# Nanobody designs against an HMA domain-containing protein from Cyanophyceae

Target sequence: MTVEIKVTSMVCQACANTVTKAIKSLDAEADIKINLETKIVNINGTPSETEIKEAIAAVGHTVD

Starting nanobody, numbered sequentially: QVQLQESGGGLVQPGGSLRLSCAASGSTDSILAMGWYRQVPGKERELVATIFPNGFTHFADSARGRFTISRGNAKNTVYLQMNNLKPEDTAVYYCWSIEDDPDIDFTWGQGTQVTVSS

Modelled complex:
């Protein structure tokens, strides 16, 4: 399942790493692609969009 | 760095319950999430449950509705309450954590065996 989420608080690679880890804690095998210019995260894996947003929020980042 | 210690595994009859514990020590302030995976011999590891510091929890479909994940008062211990156990739940259960460390994806415990058999 492919999910696309904008993470507006994500400004650097360290932020992207933290967001990636939040998603991997839901599915370690998820394919995650991040564009720091657009702040778009594309996820291909098992978690739902709602679960991904909750995990990103739980690690302190803002989802559109 | 974080160290994880599992306990609580064992033999139980179908329909029974077990409570697994995972105690974290070391640099636990860096933990972004904790949870449980399980592995049946010859199969890939399977996520069971995840808990975040703010209390958000996630369950795999196979565990949803039967298992509960919680944190202890000290927040360095995570519990997996497994109810209505089935033979399919037989596996080695691993506690894991993910930390704010760019060189580490997951930290794993040594595993605890859960066997569901009559």
């Amino acid at each position: 399942m492919t999910v696309e989420i904008k993470v507006t608080s994500m400004v650097c690679q360290a932020c992207a790493n933290t967001v990636t880890k939040a998603i991997k804690s839901l599915d370690a095998e998820a394919d995650i692609k991040i564009n720091l210019e657009t702040k778009i995260v594309n996820i291909n894996g098992t978690p739902s969009e709602t679960e991904i947003k909750e995990a990103i929020a739980a690690v302190g980042h803002t989802v559109d | 760095q974080v160290q994880l210690q599992e306990s609580g595994g064992g033999l139980v009859q179908p329909g029974g319950s077990l409570r697994l514990s995972c105690a974290a020590s070391g640099s636990t302030d860096s933990i972004l999430a904790m949870g449980w995976y399980r592995q049946v011999p010859g199969k890939e590891r399977e996520l069971v449950a995840t808990i975040f510091p703010n209390g958000f929890t996630h369950f795999a479909d196979s565990a949803r509705g039967r298992f509960t994940i919680s944190r202890g008062n000290a927040k360095n211990t995570v519990y997996l309450q497994m109810n209505n156990l089935k033979p399919e739940d037989t596996a080695v259960y691993y506690c894991w954590s993910i930390e704010d460390d760019p060189d580490i994806d997951f930290t794993w415990g040594q595993g605890t065996q859960v066997t569901v058999s009559s």

Nothing was assayed, and all structures and effects on binding are model predictions.

## The helical face under CDR1 and CDR2

The first mutant combined F52S and F56N in CDR2. F52 had rested on target S25, L26, A55 and A58, and F56 on target E51, E54 and A55. Per the model, the pair probably lowered affinity sharply, and no reliable pose emerged. Small polar side chains presumably could not cover the helical surface as the rings had.

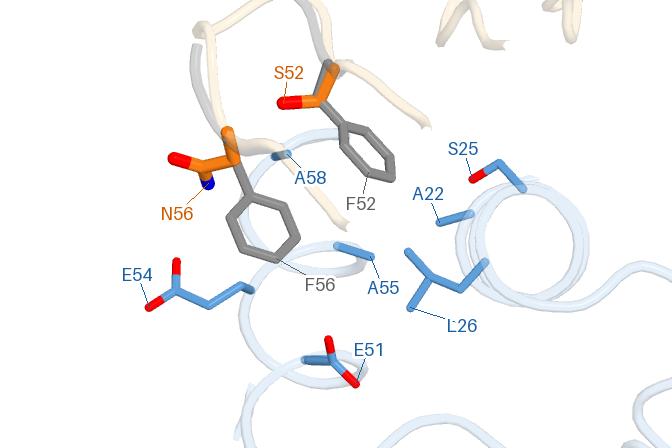
F52S and F56N overlaid on the parent's pose near target S25, L26, E51 and A55, with old side chains gray, new ones orange and target residues blue. Dashes in these pictures mark polar contacts in a single prediction; only those that persist from model to model count as bonds in the text.

A33H in CDR1 came with I98Q in CDR3. A33 had grazed target S25, and I98 had leaned on target K21. Introducing both gave much looser predicted binding, with no dependable pose. Crowding at 33 or lost hydrophobic contact at 98 could have been responsible.

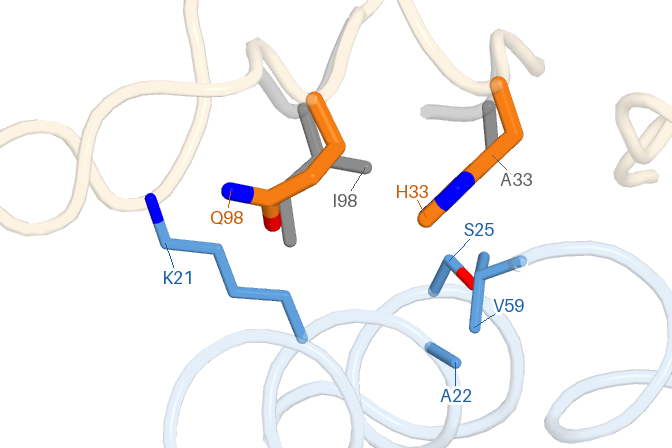
A33H and I98Q overlaid on the parent's pose near target K21, A22, S25 and V59.

A33S alone added a hydroxyl to the alanine beside target S25. Under this change, computed affinity moved upward, and the mutant became the parent. S33 hydrogen-bonded to target S25, probably helping by supplying a polar partner with little extra bulk. Binder L32 and D100 also reached target T18, while binder Y37 lost its hydrogen bond to target A28 and binder R64 its salt bridge to target E51.

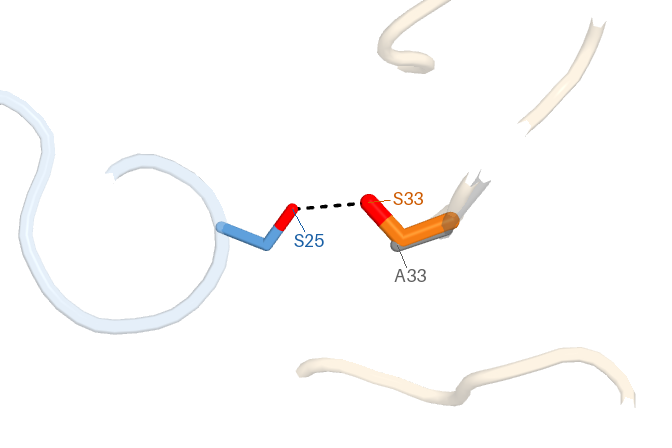
A33S beside target S25.

F52L and F56L replaced the rings covering target S25, L26 and the helix from E51 to V59. This mutant was predicted to come out behind the parent. L52 no longer reached target L26 or V59, and L56 held only target E54, suggesting that hydrophobicity without a ring's breadth was not enough.

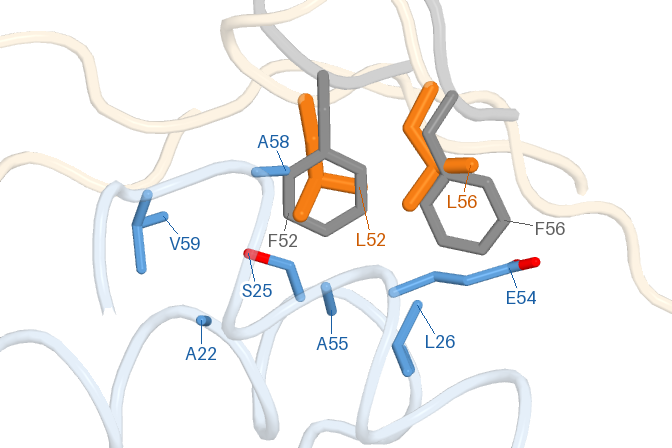
F52L and F56L near target S25, L26, E54, A55, A58 and V59.

## CDR3 and the neighboring CDR2 edge

P102N replaced a CDR3 proline that only brushed target K21. The model marked it as affinity-reducing. N102 skimmed target A14 and N17, and binder D101 gained a salt bridge to target K21, but binder L32 left target T18 and K21, and binder I98 left target S25. The proline may have held the loop in a useful shape.

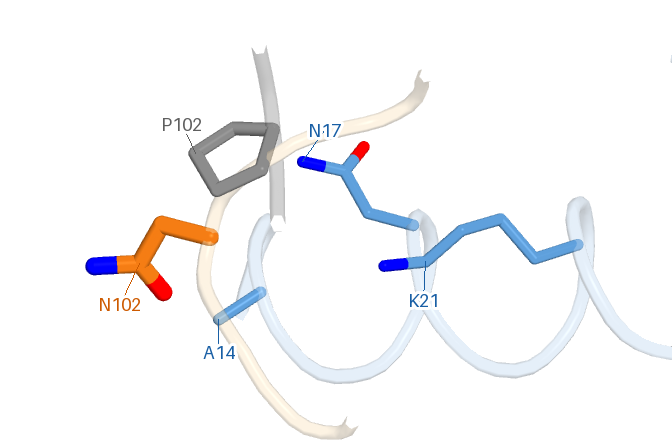
P102N near target A14, N17 and K21.

F56G removed the ring lying on target E51, E54 and A55, while I98V shortened a side chain touching target K21 and S25. With both included, the binder was expected to underperform the parent badly. V98 kept its partners, but G56 made no lasting contact, the pose shifted, and binder H58 lost its hydrogen bond to target E51. The missing ring was the likelier cause.

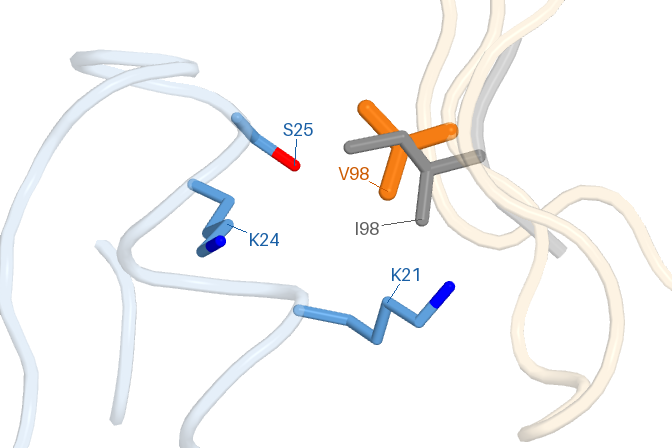
I98V near target K21, K24 and S25.

F56S alone put a small polar residue in place of that ring on target E51, E54 and A55. In the model it probably cut affinity steeply, leaving no credible pose. This isolated F56 as an anchor, likely because its flat face covered target A55 and the glutamates' aliphatic stems.

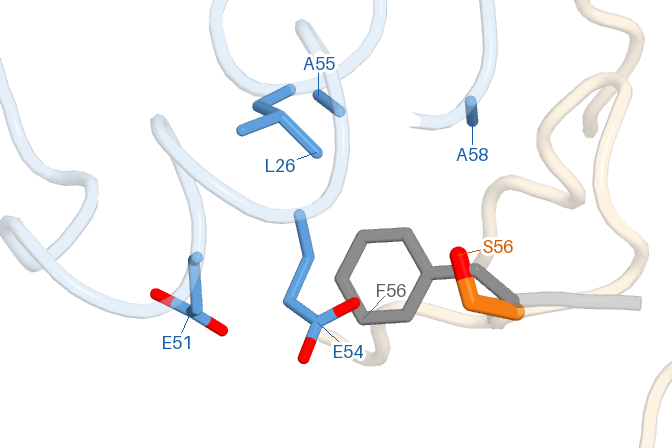
F56S overlaid on the parent's pose near target L26, E51, E54, A55 and A58.

F56E was paired with I104D. F56 had lain against target E51, E54 and A55, and the I104 backbone had hydrogen-bonded to target K21. Introducing the two acids gave far looser modelled binding and no settled pose. Beyond losing the ring, E56 would probably have been repelled by the target's glutamates.

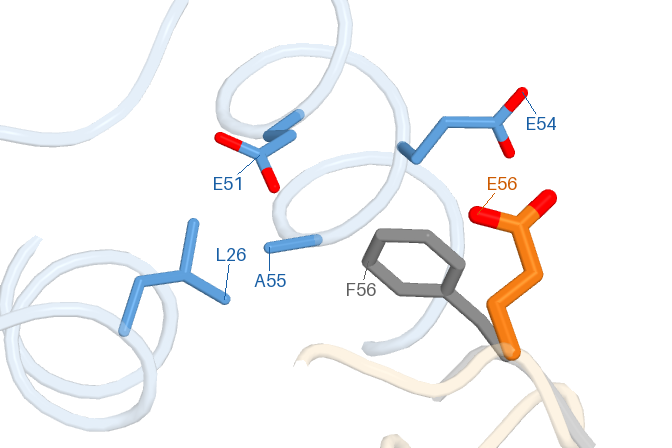
F56E overlaid on the parent's pose near target L26, E51, E54 and A55.

I104T by itself altered the residue whose backbone bonded to target K21. Predicted affinity stayed about where it was, and the parent was retained. T104 kept the bond, as suited an interaction made through the main chain.

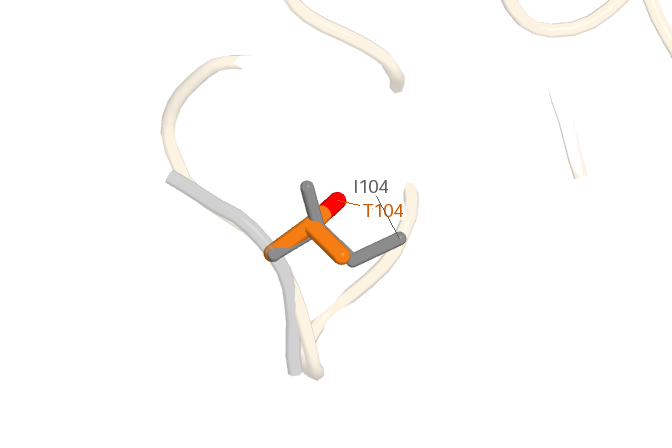
I104T, with no target residue near enough to draw.

## Around target S25, L26 and P47

S33N enlarged the residue hydrogen-bonded to target S25. It was predicted to finish far behind the parent. N33 kept the bond and binder Y37 regained target A28, but binder L32 lost target T18 and K21, binder I98 lost target S25, and binder E44 approached the like-charged target E29. The site seemed to have room only for a small residue.

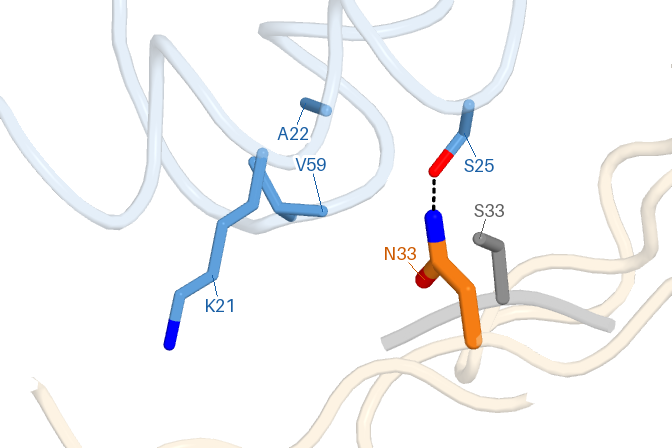
S33N near target K21, A22, S25 and V59.

H58Y came with D101T. H58 had touched target L26 and hydrogen-bonded to target E51, while the D101 backbone had bonded to target K21. The computed verdict was affinity-enhancing, and both changes were carried forward. Y58 gave up the hydrogen bond but spread across target L26, P47 and E51, and T101 kept the backbone bond. Binder D103 took over I104's backbone bond to target K21, I104 settled against that lysine, and contacts with target T18 were lost. Broader packing may have helped, though neither change was tried alone.

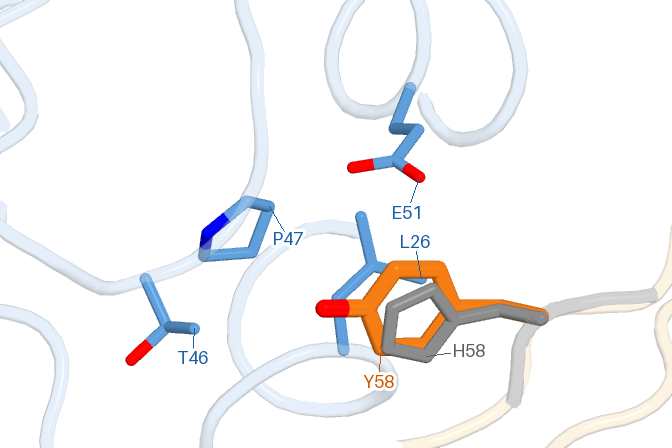
H58Y near target L26, T46, P47 and E51.

I98L reshaped a side chain lying on target K21, K24 and S25, and T101D restored the aspartate at a backbone contact with target K21. Carrying both, the binder was expected to fall short of the parent. L98 touched only target K21. D101 kept its bond, but binder D103 and I104 reverted to their earlier arrangement. Poorer fit at 98 or the returning charge could explain the drop.

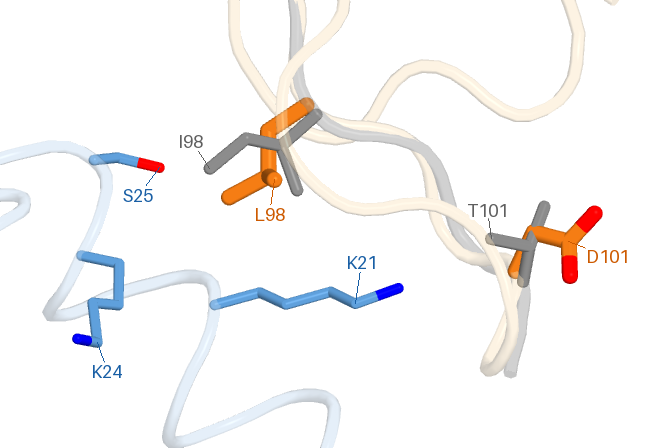
I98L and T101D near target K21, K24 and S25.

S33L and Y58W enlarged the partner of target S25 and the ring on target L26, P47 and E51. Per the model, they probably weakened affinity greatly, and no trustworthy pose was found. Leucine likely crowded position 33, as asparagine seemed to, so tryptophan could not be judged separately.

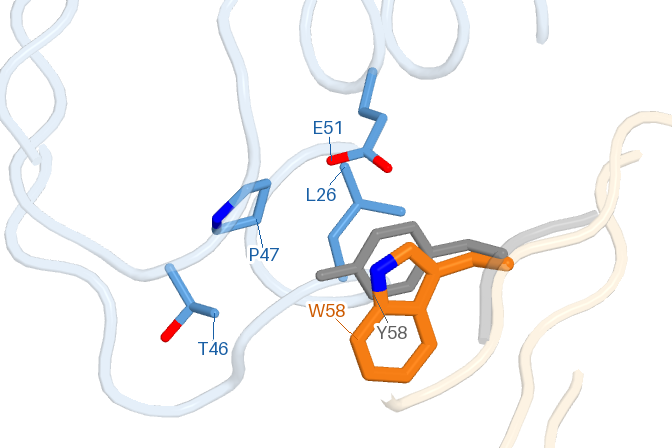
Y58W overlaid on the parent's pose near target L26, T46, P47 and E51.

## The CDR3 tip and the CDR2 flank

T57S changed a CDR2 residue with no persistent target contact, and D103I one whose backbone bonded to target K21. Introducing them gave tighter predicted binding, and this mutant became the parent. S57 stayed off the target and I103 kept the bond. Binder I104 gained target N17, while binder I98 and F106 let go of target K24. The loop may have seated better, but the contacts did not clearly explain the gain.

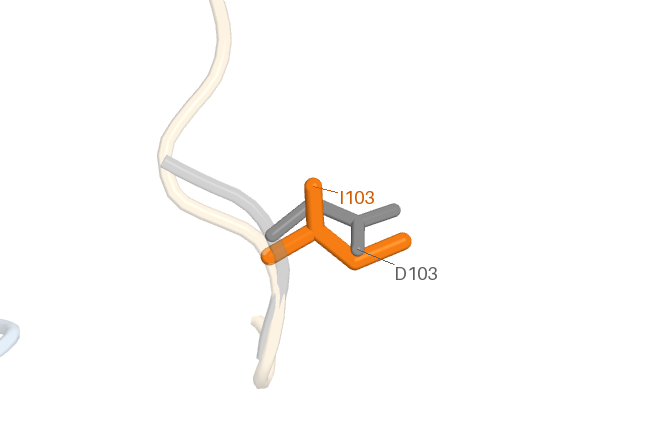
D103I, with no target residue near enough to draw.

F56S returned alongside D100T. F56 had covered target E51, E54 and A55, whereas D100 had only skirted target T18 and K21. Under these changes, modelled affinity fell steeply, with no convincing pose. Given its earlier effect alone, F56S was probably sufficient to explain this.

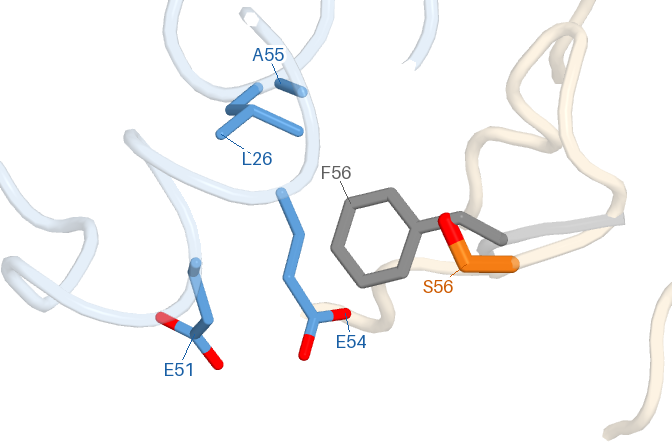
F56S overlaid on the parent's pose near target L26, E51, E54 and A55.

Y58H was combined with I103S. Y58 had spanned target L26, P47 and E51, and the I103 backbone had bonded to target K21. The mutant was predicted to trail the parent. H58 recovered the hydrogen bond to target E51 but missed target P47. S103 kept its bond, while binder I104 lost target T20. Reduced packing at either site may have mattered.

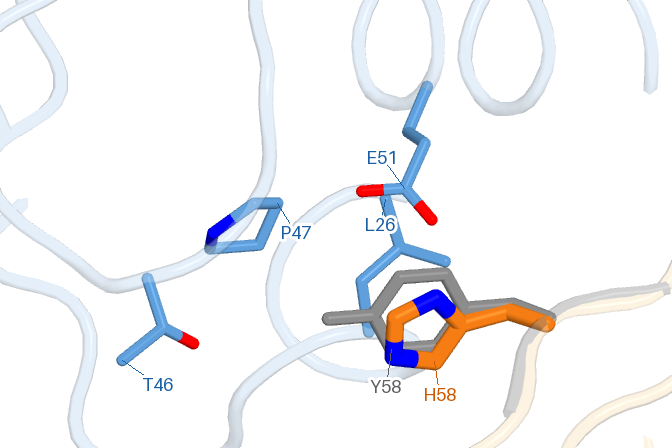
Y58H near target L26, T46, P47 and E51.

F56L and I103L replaced the ring on target E51, E54 and A55 and the isoleucine bonded through its backbone to target K21. The model classed the pair as affinity-reducing. L103 preserved the bond, but L56 again reached only target E54, and binder Y58 slipped off target P47. Leucine appeared to be only a partial substitute for the ring.

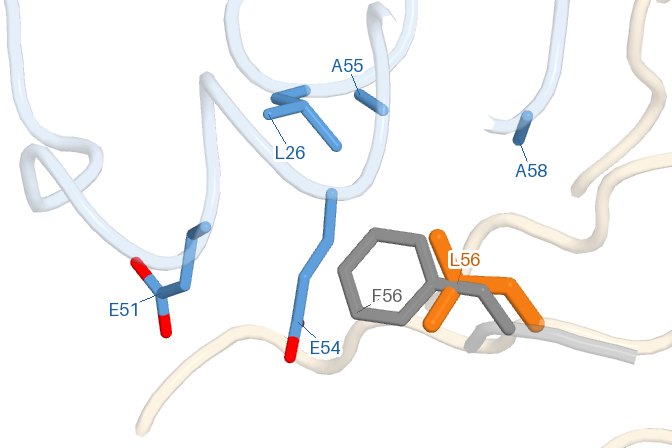
F56L near target L26, E51, E54, A55 and A58.

Y58R altered the residue on target L26, P47 and E51, and W96T the CDR3 tryptophan against target S25. With both present, the binder was expected to underperform the parent. R58 kept the packing, hydrogen-bonded to target T46 and the L26 backbone, and formed a salt bridge with target E51. T96, however, lost touch with the target, and binder T50 lost its bond to the target S25 backbone. Weaker support around that serine may have outweighed the new polar contacts.

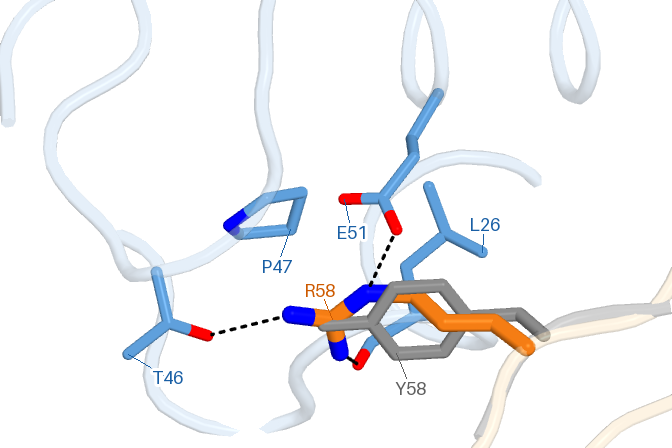
Y58R near target L26, T46, P47 and E51.

P53T, at a CDR2 position without stable target contact, accompanied Y58H at the site spanning target L26, P47 and E51. Per the model, they probably left affinity about unchanged, and the parent stayed. T53 grazed target A58, H58 traded target P47 for the hydrogen bond to target E51, and binder F52 gained target A22. Either the threonine compensated, or tyrosine's advantage over histidine was small.

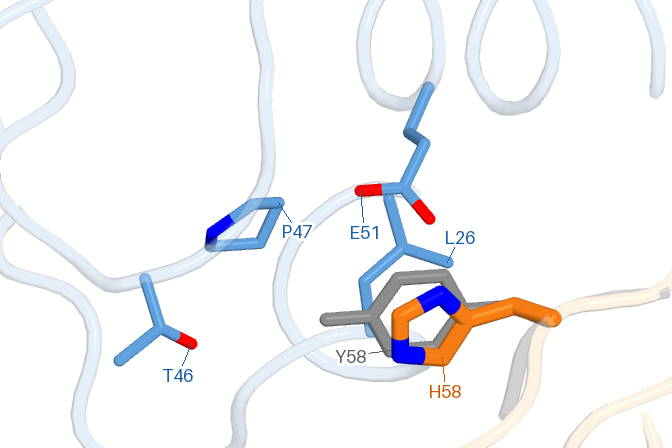
Y58H in the P53T mutant, near target L26, T46, P47 and E51.

## The whole interface

The best design carried A33S, T57S, H58Y, D101T and D103I. It was predicted to bind far better than the starting nanobody, with a confidently modelled interface.

Final sequence: QVQLQESGGGLVQPGGSLRLSCAASGSTDSILSMGWYRQVPGKERELVATIFPNGFSYFADSARGRFTISRGNAKNTVYLQMNNLKPEDTAVYYCWSIEDTPIIDFTWGQGTQVTVSS

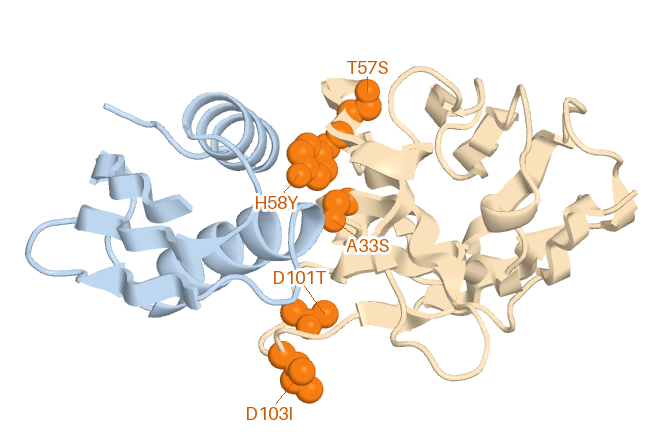
The final complex, with the target pale blue, the binder pale orange and side chains that differ from the start as orange spheres.

The predictions favored aromatic coverage of the target's helices. Binder F56, on target E51, E54 and A55, was the clearest requirement. Binder F52 covered target S25, L26, A55, A58 and V59, though it was only ever changed together with F56. Tyrosine suited binder position 58, over target L26, P47 and E51, with histidine a possible alternative.

Around target S25, the model preferred a small hydrogen-bonding serine at binder position 33, with T50, W96 and I98 retained. Target K21 was held by the backbones of binder residues 99, 101 and 103, so loop shape probably mattered more than charge pairing there. The favored loop had T101, P102 and I103, and position 104 had tolerated threonine in an earlier parent.

The predictions argued against small, polar or acidic residues at binder position 56, anything larger than serine at 33, and asparagine in place of P102. Extra hydrogen bonds or salt bridges did not improve predicted binding in mutants that gave up packing elsewhere.